The starting design was a nanobody of 115 residues, directed against an acyl carrier protein from Siphonobacter. It sat against a mostly helical, glutamate-rich face of the target, with all three CDR loops in contact.

Target sequence: MKTSVNHLISSLKKLLNKSFYVYSSVRLNHSFKKDYGLTYQELCELTNELEHLTGQEIAEPSLRSIDTVGDLINAFRSAPLPLQATAVSVPLR

Starting nanobody: QVQLQESGGGLVQAGGSLRLSCAASGSDVDIRLLTWYRQAPGKQREWVATMYRGDLLFYASSVEGRFTLSRDNAKNTVYLQMNSLKPEDTAVYYCNLFDRLRHYWGQGTQVTVSS

Structure prediction before any mutation:
Amino acid sequence: MKTSVNHLISSLKKLLNKSFYVYSSVRLNHSFKKDYGLTYQELCELTNELEHLTGQEIAEPSLRSIDTVGDLINAFRSAPLPLQATAVSVPLR
Amino acid sequence: QVQLQESGGGLVQAGGSLRLSCAASGSDVDIRLLTWYRQAPGKQREWVATMYRGDLLFYASSVEGRFTLSRDNAKNTVYLQMNSLKPEDTAVYYCNLFDRLRHYWGQGTQVTVSS
């Protein structure tokens, strides 16, 4: 959905500014470490919060390899949709 | 509101083992990002190990291969198994839970490794 992608970008910008104290512009080719000064642990915190906000879980190889803003966005775009975001649920009993 | 309680610290000879526990309690506890830090006297607190989403494990290079994270979902407890302990592992060990932009800290547990 276009709204969910825009919401991801908006949430990322807000989190970087208010919770990780990144006050510069945010660009797809910016590195979290080199351009924003985040440690890997802080990147895990950021990613974990975005997973909480979206209901998604990004894949482990993506989490281990995120360097740029673009990498993070691609990781979330590639993640499976949350169960409650699908209209289909089959009871298992 | 989450409370963390560390336990399992103590005095051990070099080469020995200890298992630390971080028990989480409170309403709606979900261990999504739990991290062990340690702080020796006169030193900055240092990252030791992280459990991400309960199953992705990351270790500082100084402890990798010697320390192991695990969890007991029924008890909302994360364990740090510490093997082949060295005097430089002597520190107060803290667990931290990051949840919805909040950090929750335990009071710490002392680990002392004698040579």

Residues are numbered sequentially along each chain, without an antibody numbering scheme. All structures and outcomes here were computed, and none has been tested in the lab.

In CDR1, R32 formed a salt bridge with target E51, L33 lay against target E45 and N48, and T35 hydrogen bonded to target Q41. CDR2 ran from T50, also bonded to Q41, through Y52 and R53 near target E51, to L56, L57 and F58 near target Y40, E60 and R64. In CDR3, F98 touched target E45, R100 touched target H52, and L101 reached target L15 and E49.

Each variant made one replacement in the parent sequence, meaning the best design up to that point, and was compared with it.

## Variant 1: R53L

With R53L in CDR2, predicted binding was far weaker. The arginine had formed salt bridges with target E51 and E57 and a hydrogen bond to the backbone of target I58. Leucine can do none of this, and the variant could not be placed reliably on the target. This acidic patch probably needs a positively charged partner.

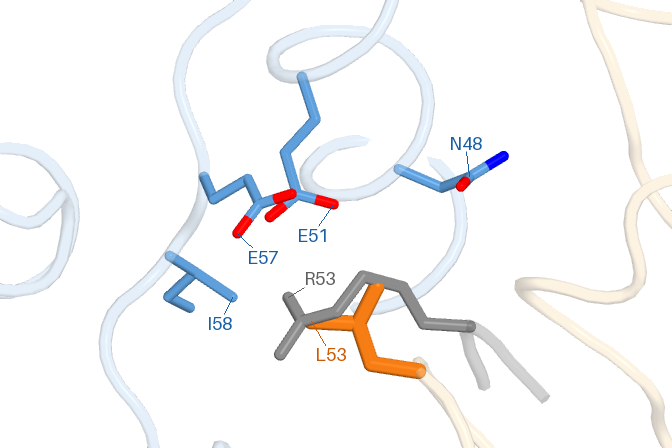
R53L beside target N48, E51, E57 and I58, with the old side chain in gray, the new one in orange and target residues in blue. Here and below, any dashes link polar atoms that lie close in one sampled model; the text counts only contacts that most of the models share.

## Variant 2: Y52F

Y52F, also in CDR2, scored below the parent sequence. The tyrosine had rested against target C44, N48, E51 and L63, hydrogen bonding to E51 and the N48 backbone. Phenylalanine kept most of the packing and added target T47, but the hydrogen bonds were gone. Since the two side chains differ only by a hydroxyl, that group appears to matter.

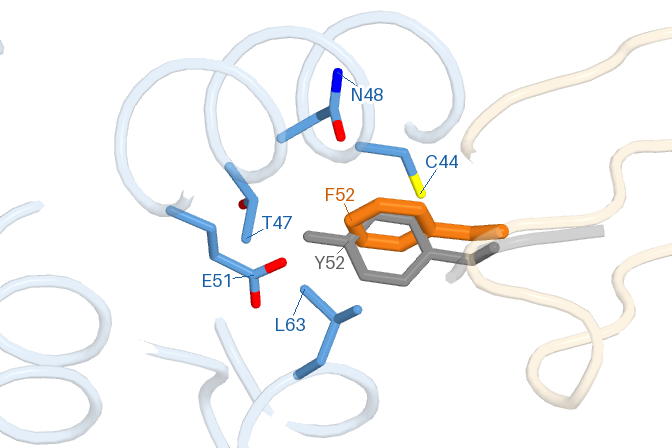
Y52F among target C44, T47, N48, E51 and L63.

## Variant 3: H103D

The CDR3 replacement H103D came out far behind in the prediction. Histidine had only grazed target E45, whereas aspartate put a negative charge close to that glutamate. Repulsion is the likely cause, showing how a residue that contributes little can still become a liability.

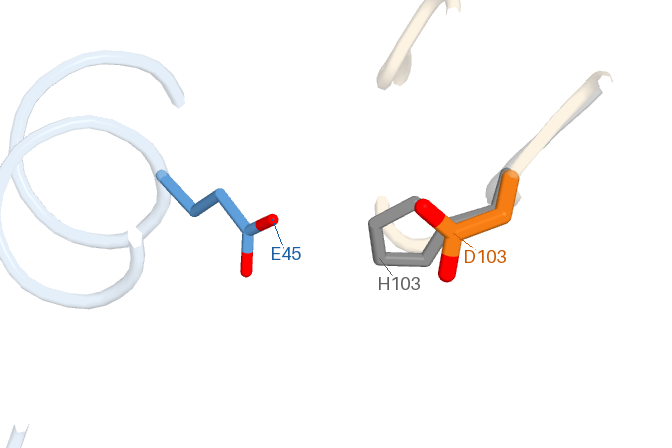
H103D next to target E45.

## Variant 4: R53T

R53T was expected to be a much weaker binder. Threonine only brushed target E51, giving up the arginine's salt bridges and its bond to the target I58 backbone. Binder R32 picked up target E57, but this did not rescue the variant. A small polar residue apparently supplied neither the reach nor the charge needed here.

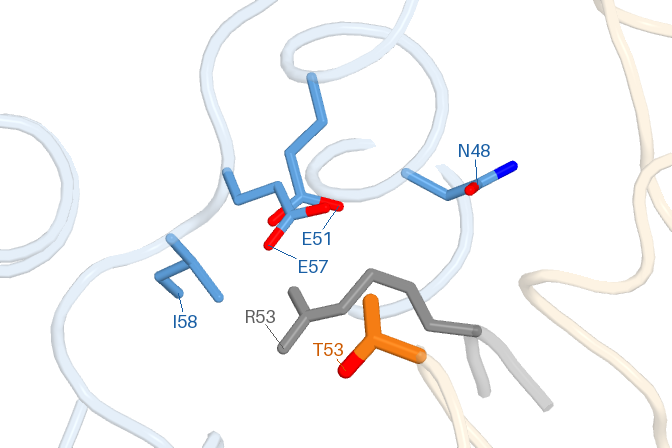
R53T with target N48, E51, E57 and I58.

## Variant 5: Y52I

Y52I scored far below the parent sequence, and its position on the target was uncertain. Isoleucine is hydrophobic, but it lacks both the hydroxyl and the flat ring that had lain against target C44 and L63. Losing both may explain why it fared worse than phenylalanine.

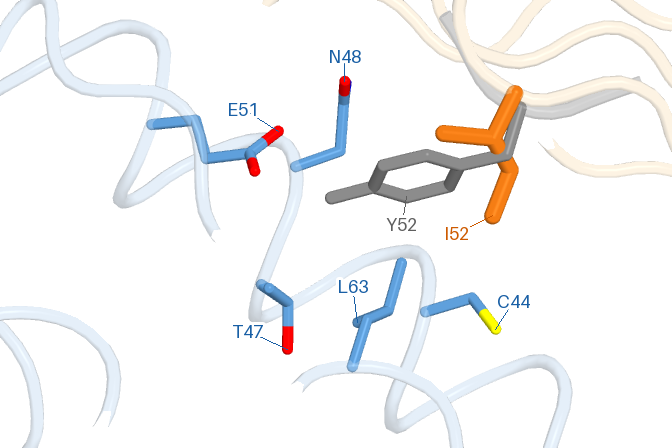
Y52I at the site formed by target C44, T47, N48, E51 and L63.

## Variant 6: L33V

Predicted binding fell sharply with L33V in CDR1. Valine kept the leucine's contacts with target E45 and N48 and even added C44. Nearby, however, binder T35 and T50 both lost their hydrogen bonds to target Q41. The shorter, branched side chain may have changed how the nanobody seated against this helix.

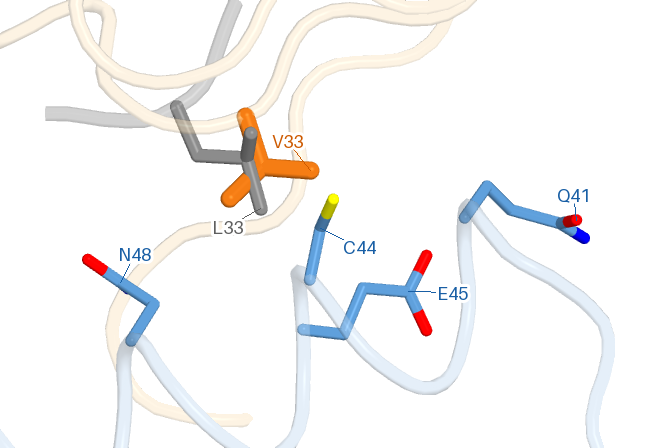
L33V facing target Q41, C44, E45 and N48.

## Variant 7: Y52S

Y52S finished far behind in the prediction, with no dependable binding arrangement. Serine has a hydroxyl, but holds it close to the backbone. It presumably could neither reach target E51 nor fill the space the ring had occupied.

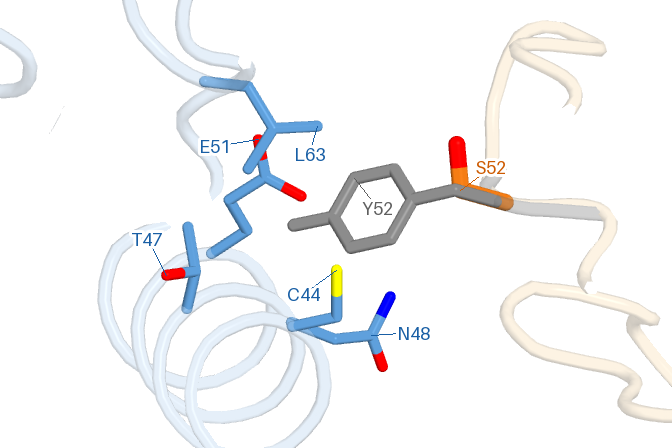
Y52S laid onto the earlier design's pose, with target C44, T47, N48, E51 and L63.

## Variant 8: R100F

R100F in CDR3 scored above the parent sequence. Like the arginine, phenylalanine lay against target H52, and its backbone now also hydrogen bonded to target E49. Binder R32 gained contacts with target N48, H52 and E57, while binder L33 lost touch with N48 and Y52 packed less against E51.

An aromatic ring may be a better neighbor for histidine and may help settle the loop. The R32 bonds to N48 and E57 had also appeared in losing variants, so they are unlikely to explain the gain alone. R100F was carried forward.

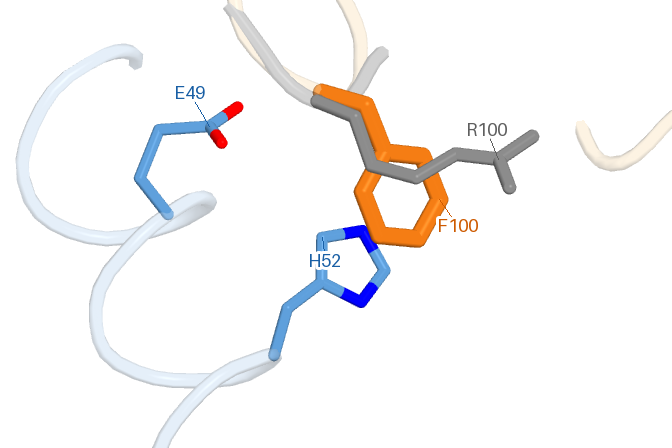
R100F alongside target E49 and H52.

## Variant 9: Y52N

On the new parent sequence, Y52N gave much weaker predicted binding and no trustworthy placement. Asparagine can form hydrogen bonds, but it is short and offers little nonpolar surface for target C44 and L63. Polarity alone did not seem able to stand in for tyrosine.

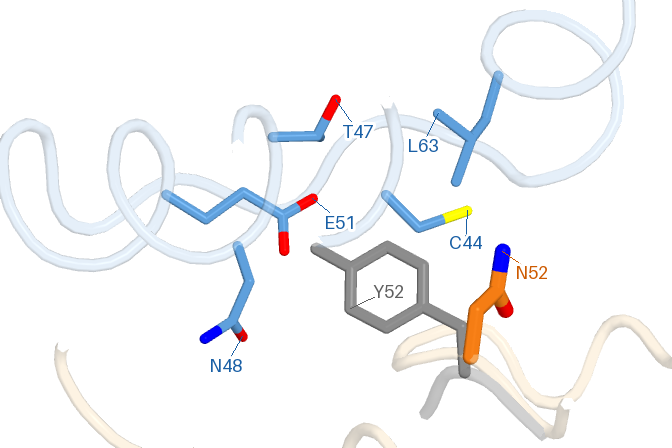
Y52N superimposed on the earlier design's pose, near target C44, T47, N48, E51 and L63.

## Variant 10: L56F

The CDR2 replacement L56F came out ahead in the prediction. Leucine had touched only target E60. Phenylalanine kept that contact and extended to target Y40, C44, L63 and R64. The larger ring probably filled a partly hydrophobic space that leucine had left open. L56F joined R100F in the parent sequence.

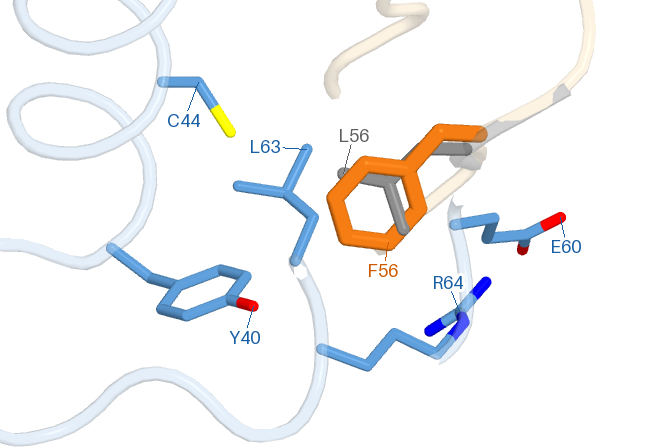
L56F with target Y40, C44, E60, L63 and R64.

## Variant 11: F98Y

F98Y in CDR3 scored well below the parent sequence. Tyrosine preserved the ring's contacts with target E45 and E49 and added a hydrogen bond to E49. But binder D99 lost its hydrogen bond to target N48, and binder R32 came away from target H52. Accommodating the hydroxyl may have disturbed the loop by more than the new bond was worth.

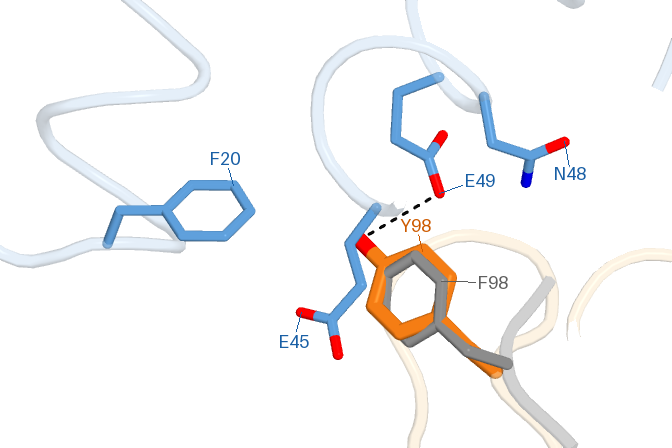
F98Y near target F20, E45, N48 and E49.

## Variant 12: F58L

F58L in CDR2 left predicted binding about the same. Phenylalanine had touched target Y40, Q41 and C44, and leucine retained only Y40. The backbone bond from binder L57 to target R64 also went, as did the contact between binder L101 and target L15. These contacts seemed dispensable, but with no clear gain the replacement was not kept.

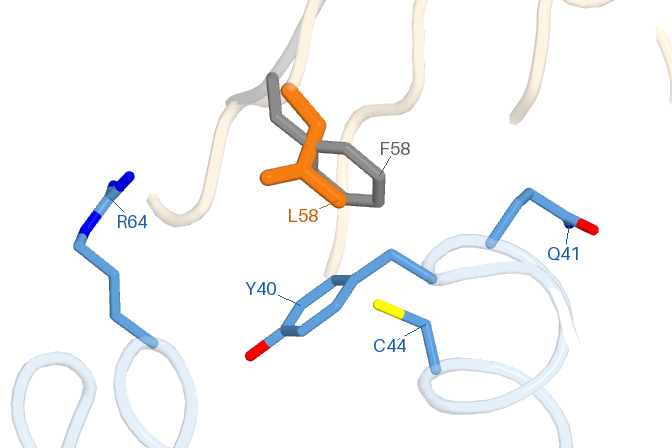
F58L beside target Y40, Q41, C44 and R64.

## Variant 13: Y52G

Y52G was expected to be a far weaker binder, and the prediction could not dock it with any certainty. Glycine removes the side chain that had packed and hydrogen bonded at the middle of the site. It probably left a gap there, and may also have loosened CDR2.

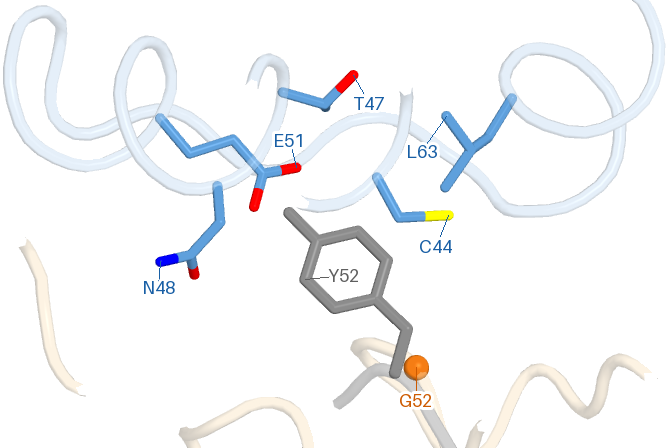
Y52G overlaid on the earlier design's pose, with target C44, T47, N48, E51 and L63.

## Variant 14: D55S

D55S in CDR2 scored level with the parent sequence. Aspartate had made only slight contact with target E60. Serine removed the negative charge and hydrogen bonded to E60, while binder L57 lost its backbone bond to target R64. The gain and loss may have offset each other, and D55 stayed.

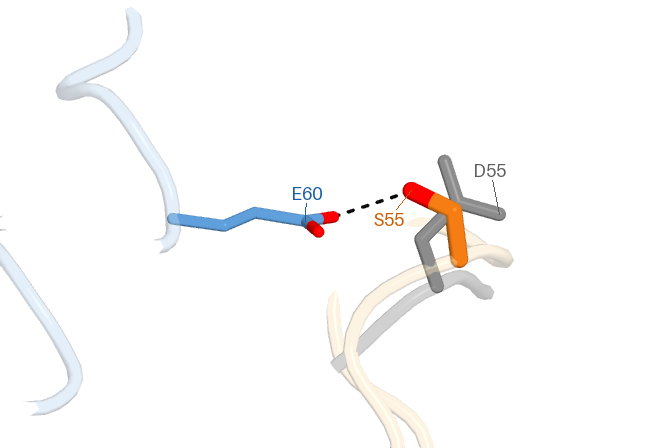
D55S next to target E60.

## Variant 15: F58I

F58I came out neither ahead nor behind in the prediction and was not adopted. Isoleucine, like leucine, held on to target Y40 while giving up Q41 and C44. With F56 already touching Y40 and C44, a medium-sized hydrophobic residue appeared to be enough at binder position 58.

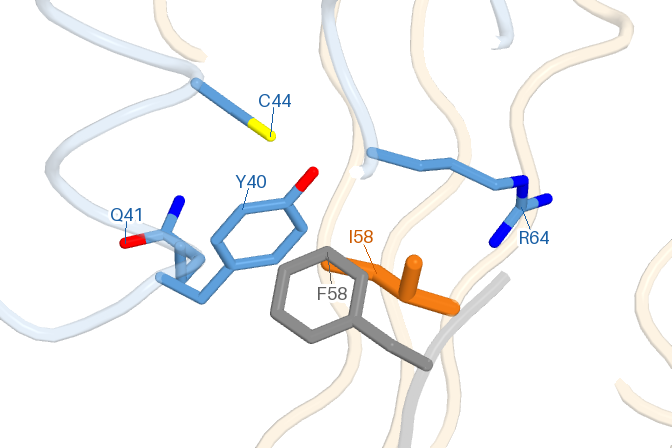
F58I with target Y40, Q41, C44 and R64.

## Variant 16: L101H

Predicted binding was much weaker with L101H in CDR3. Leucine had nestled against target L15 and E49, with its backbone bonded to E49. Histidine made only glancing contact with E49, and binder D99 lost its hydrogen bonds to target N48 and H52. The leucine may serve as a hydrophobic anchor that holds the loop in place.

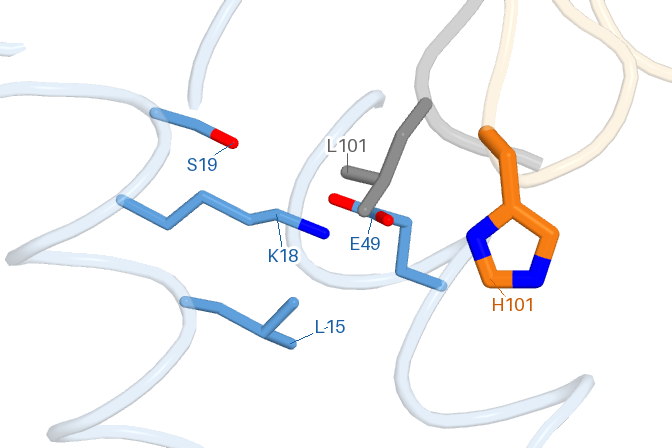
L101H near target L15, K18, S19 and E49.

## Variant 17: L33P

L33P fell far behind in the prediction. Leucine had by now been lying against target C44 and E45, whereas proline touched E45 and N48 and the whole nanobody shifted. Binder R32 and R53 lost contacts with target E57, and binder T35 lost its bond to target Q41. Valine had broken that bond too, suggesting that leucine's length and shape help seat CDR1.

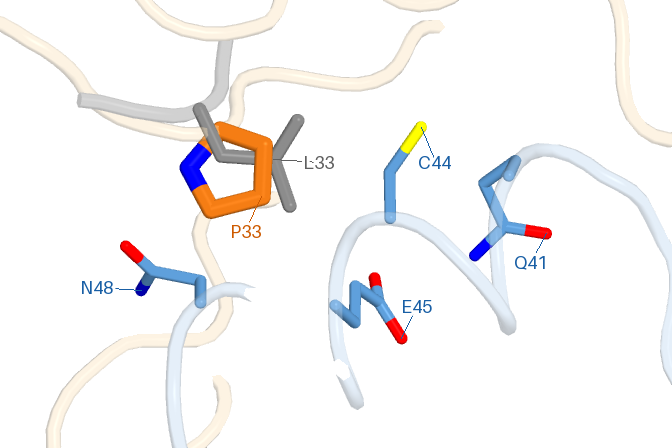
L33P facing target Q41, C44, E45 and N48.

## Variant 18: F98K

F98K scored far below the parent sequence. Lysine formed a salt bridge with target E49 but gave up the ring's packing against E45 and E49. As with tyrosine, the bond from binder D99 to target N48 and the contact between binder R32 and target H52 disappeared. Phenylalanine's fit seemed to matter more than a polar link to E49.

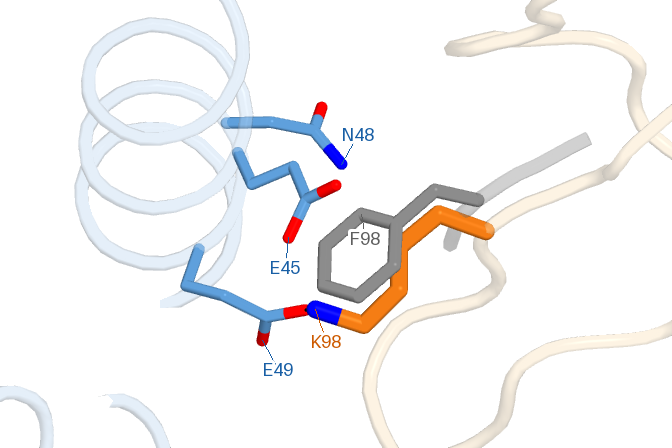
F98K among target E45, N48 and E49.

## Variant 19: F100R

F100R, which restored the original arginine with F56 present, gave weaker predicted binding. The backbone bond to target E49 survived, but the packing against target H52 did not. Binder R32 also lost H52, and binder D99 lost its bond to target N48. This suggests that the ring's benefit came from its fit around H52 more than from the backbone bond.

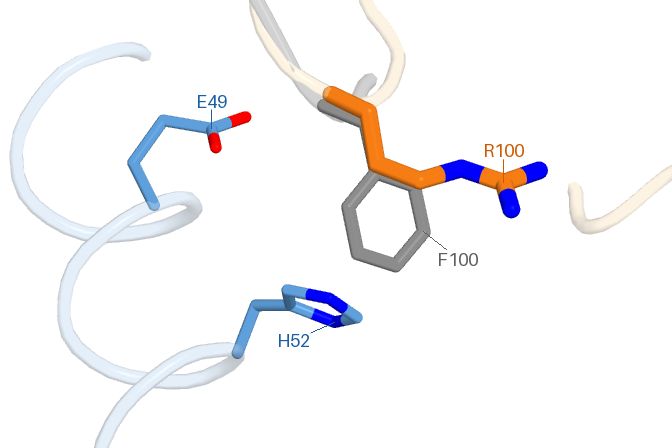
F100R alongside target E49 and H52.

## The resulting design

The best design carried L56F and R100F. It scored far above the starting nanobody, and its interface was predicted with confidence.

Final sequence: QVQLQESGGGLVQAGGSLRLSCAASGSDVDIRLLTWYRQAPGKQREWVATMYRGDFLFYASSVEGRFTLSRDNAKNTVYLQMNSLKPEDTAVYYCNLFDFLRHYWGQGTQVTVSS

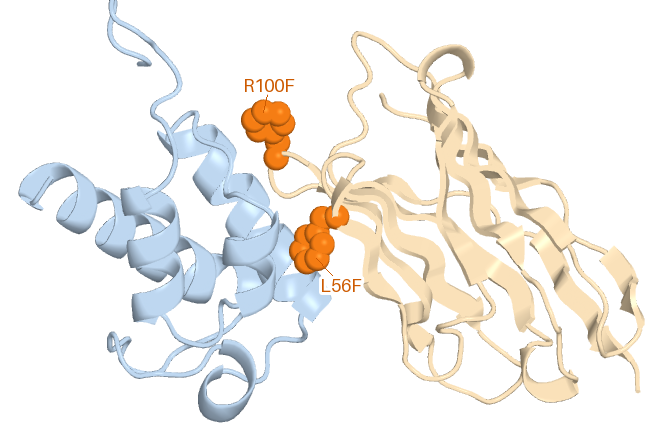
The final complex, with the target in pale blue, the binder in pale orange and the side chains that differ from the start as orange spheres.

## What this target wants

The predictions favor a CDR2 built around binder Y52 and R53. Position 52 needs both a ring against target C44 and L63 and a hydroxyl that can reach the target's polar groups. Position 53 needs a long, positive side chain for target E51 and E57, which binder R32 also engages. Leucine is favored at binder position 33, where both alternatives disrupted hydrogen bonding to target Q41.

Phenylalanine is preferred at binder position 56, against the target patch around Y40, C44 and L63, and at position 100, against target H52. The rest of CDR3 does best with F98 and L101 as nonpolar supports. Binder position 58 tolerates leucine or isoleucine, and position 55 tolerates serine.

The changes to avoid are shrinking binder residues 33, 52 or 53, placing a negative charge near target E45, and trading CDR3 packing for polar groups. Although this face of the target is acidic, a new hydrogen bond or salt bridge did not by itself strengthen predicted binding. The gains came from aromatic rings added around an intact polar core.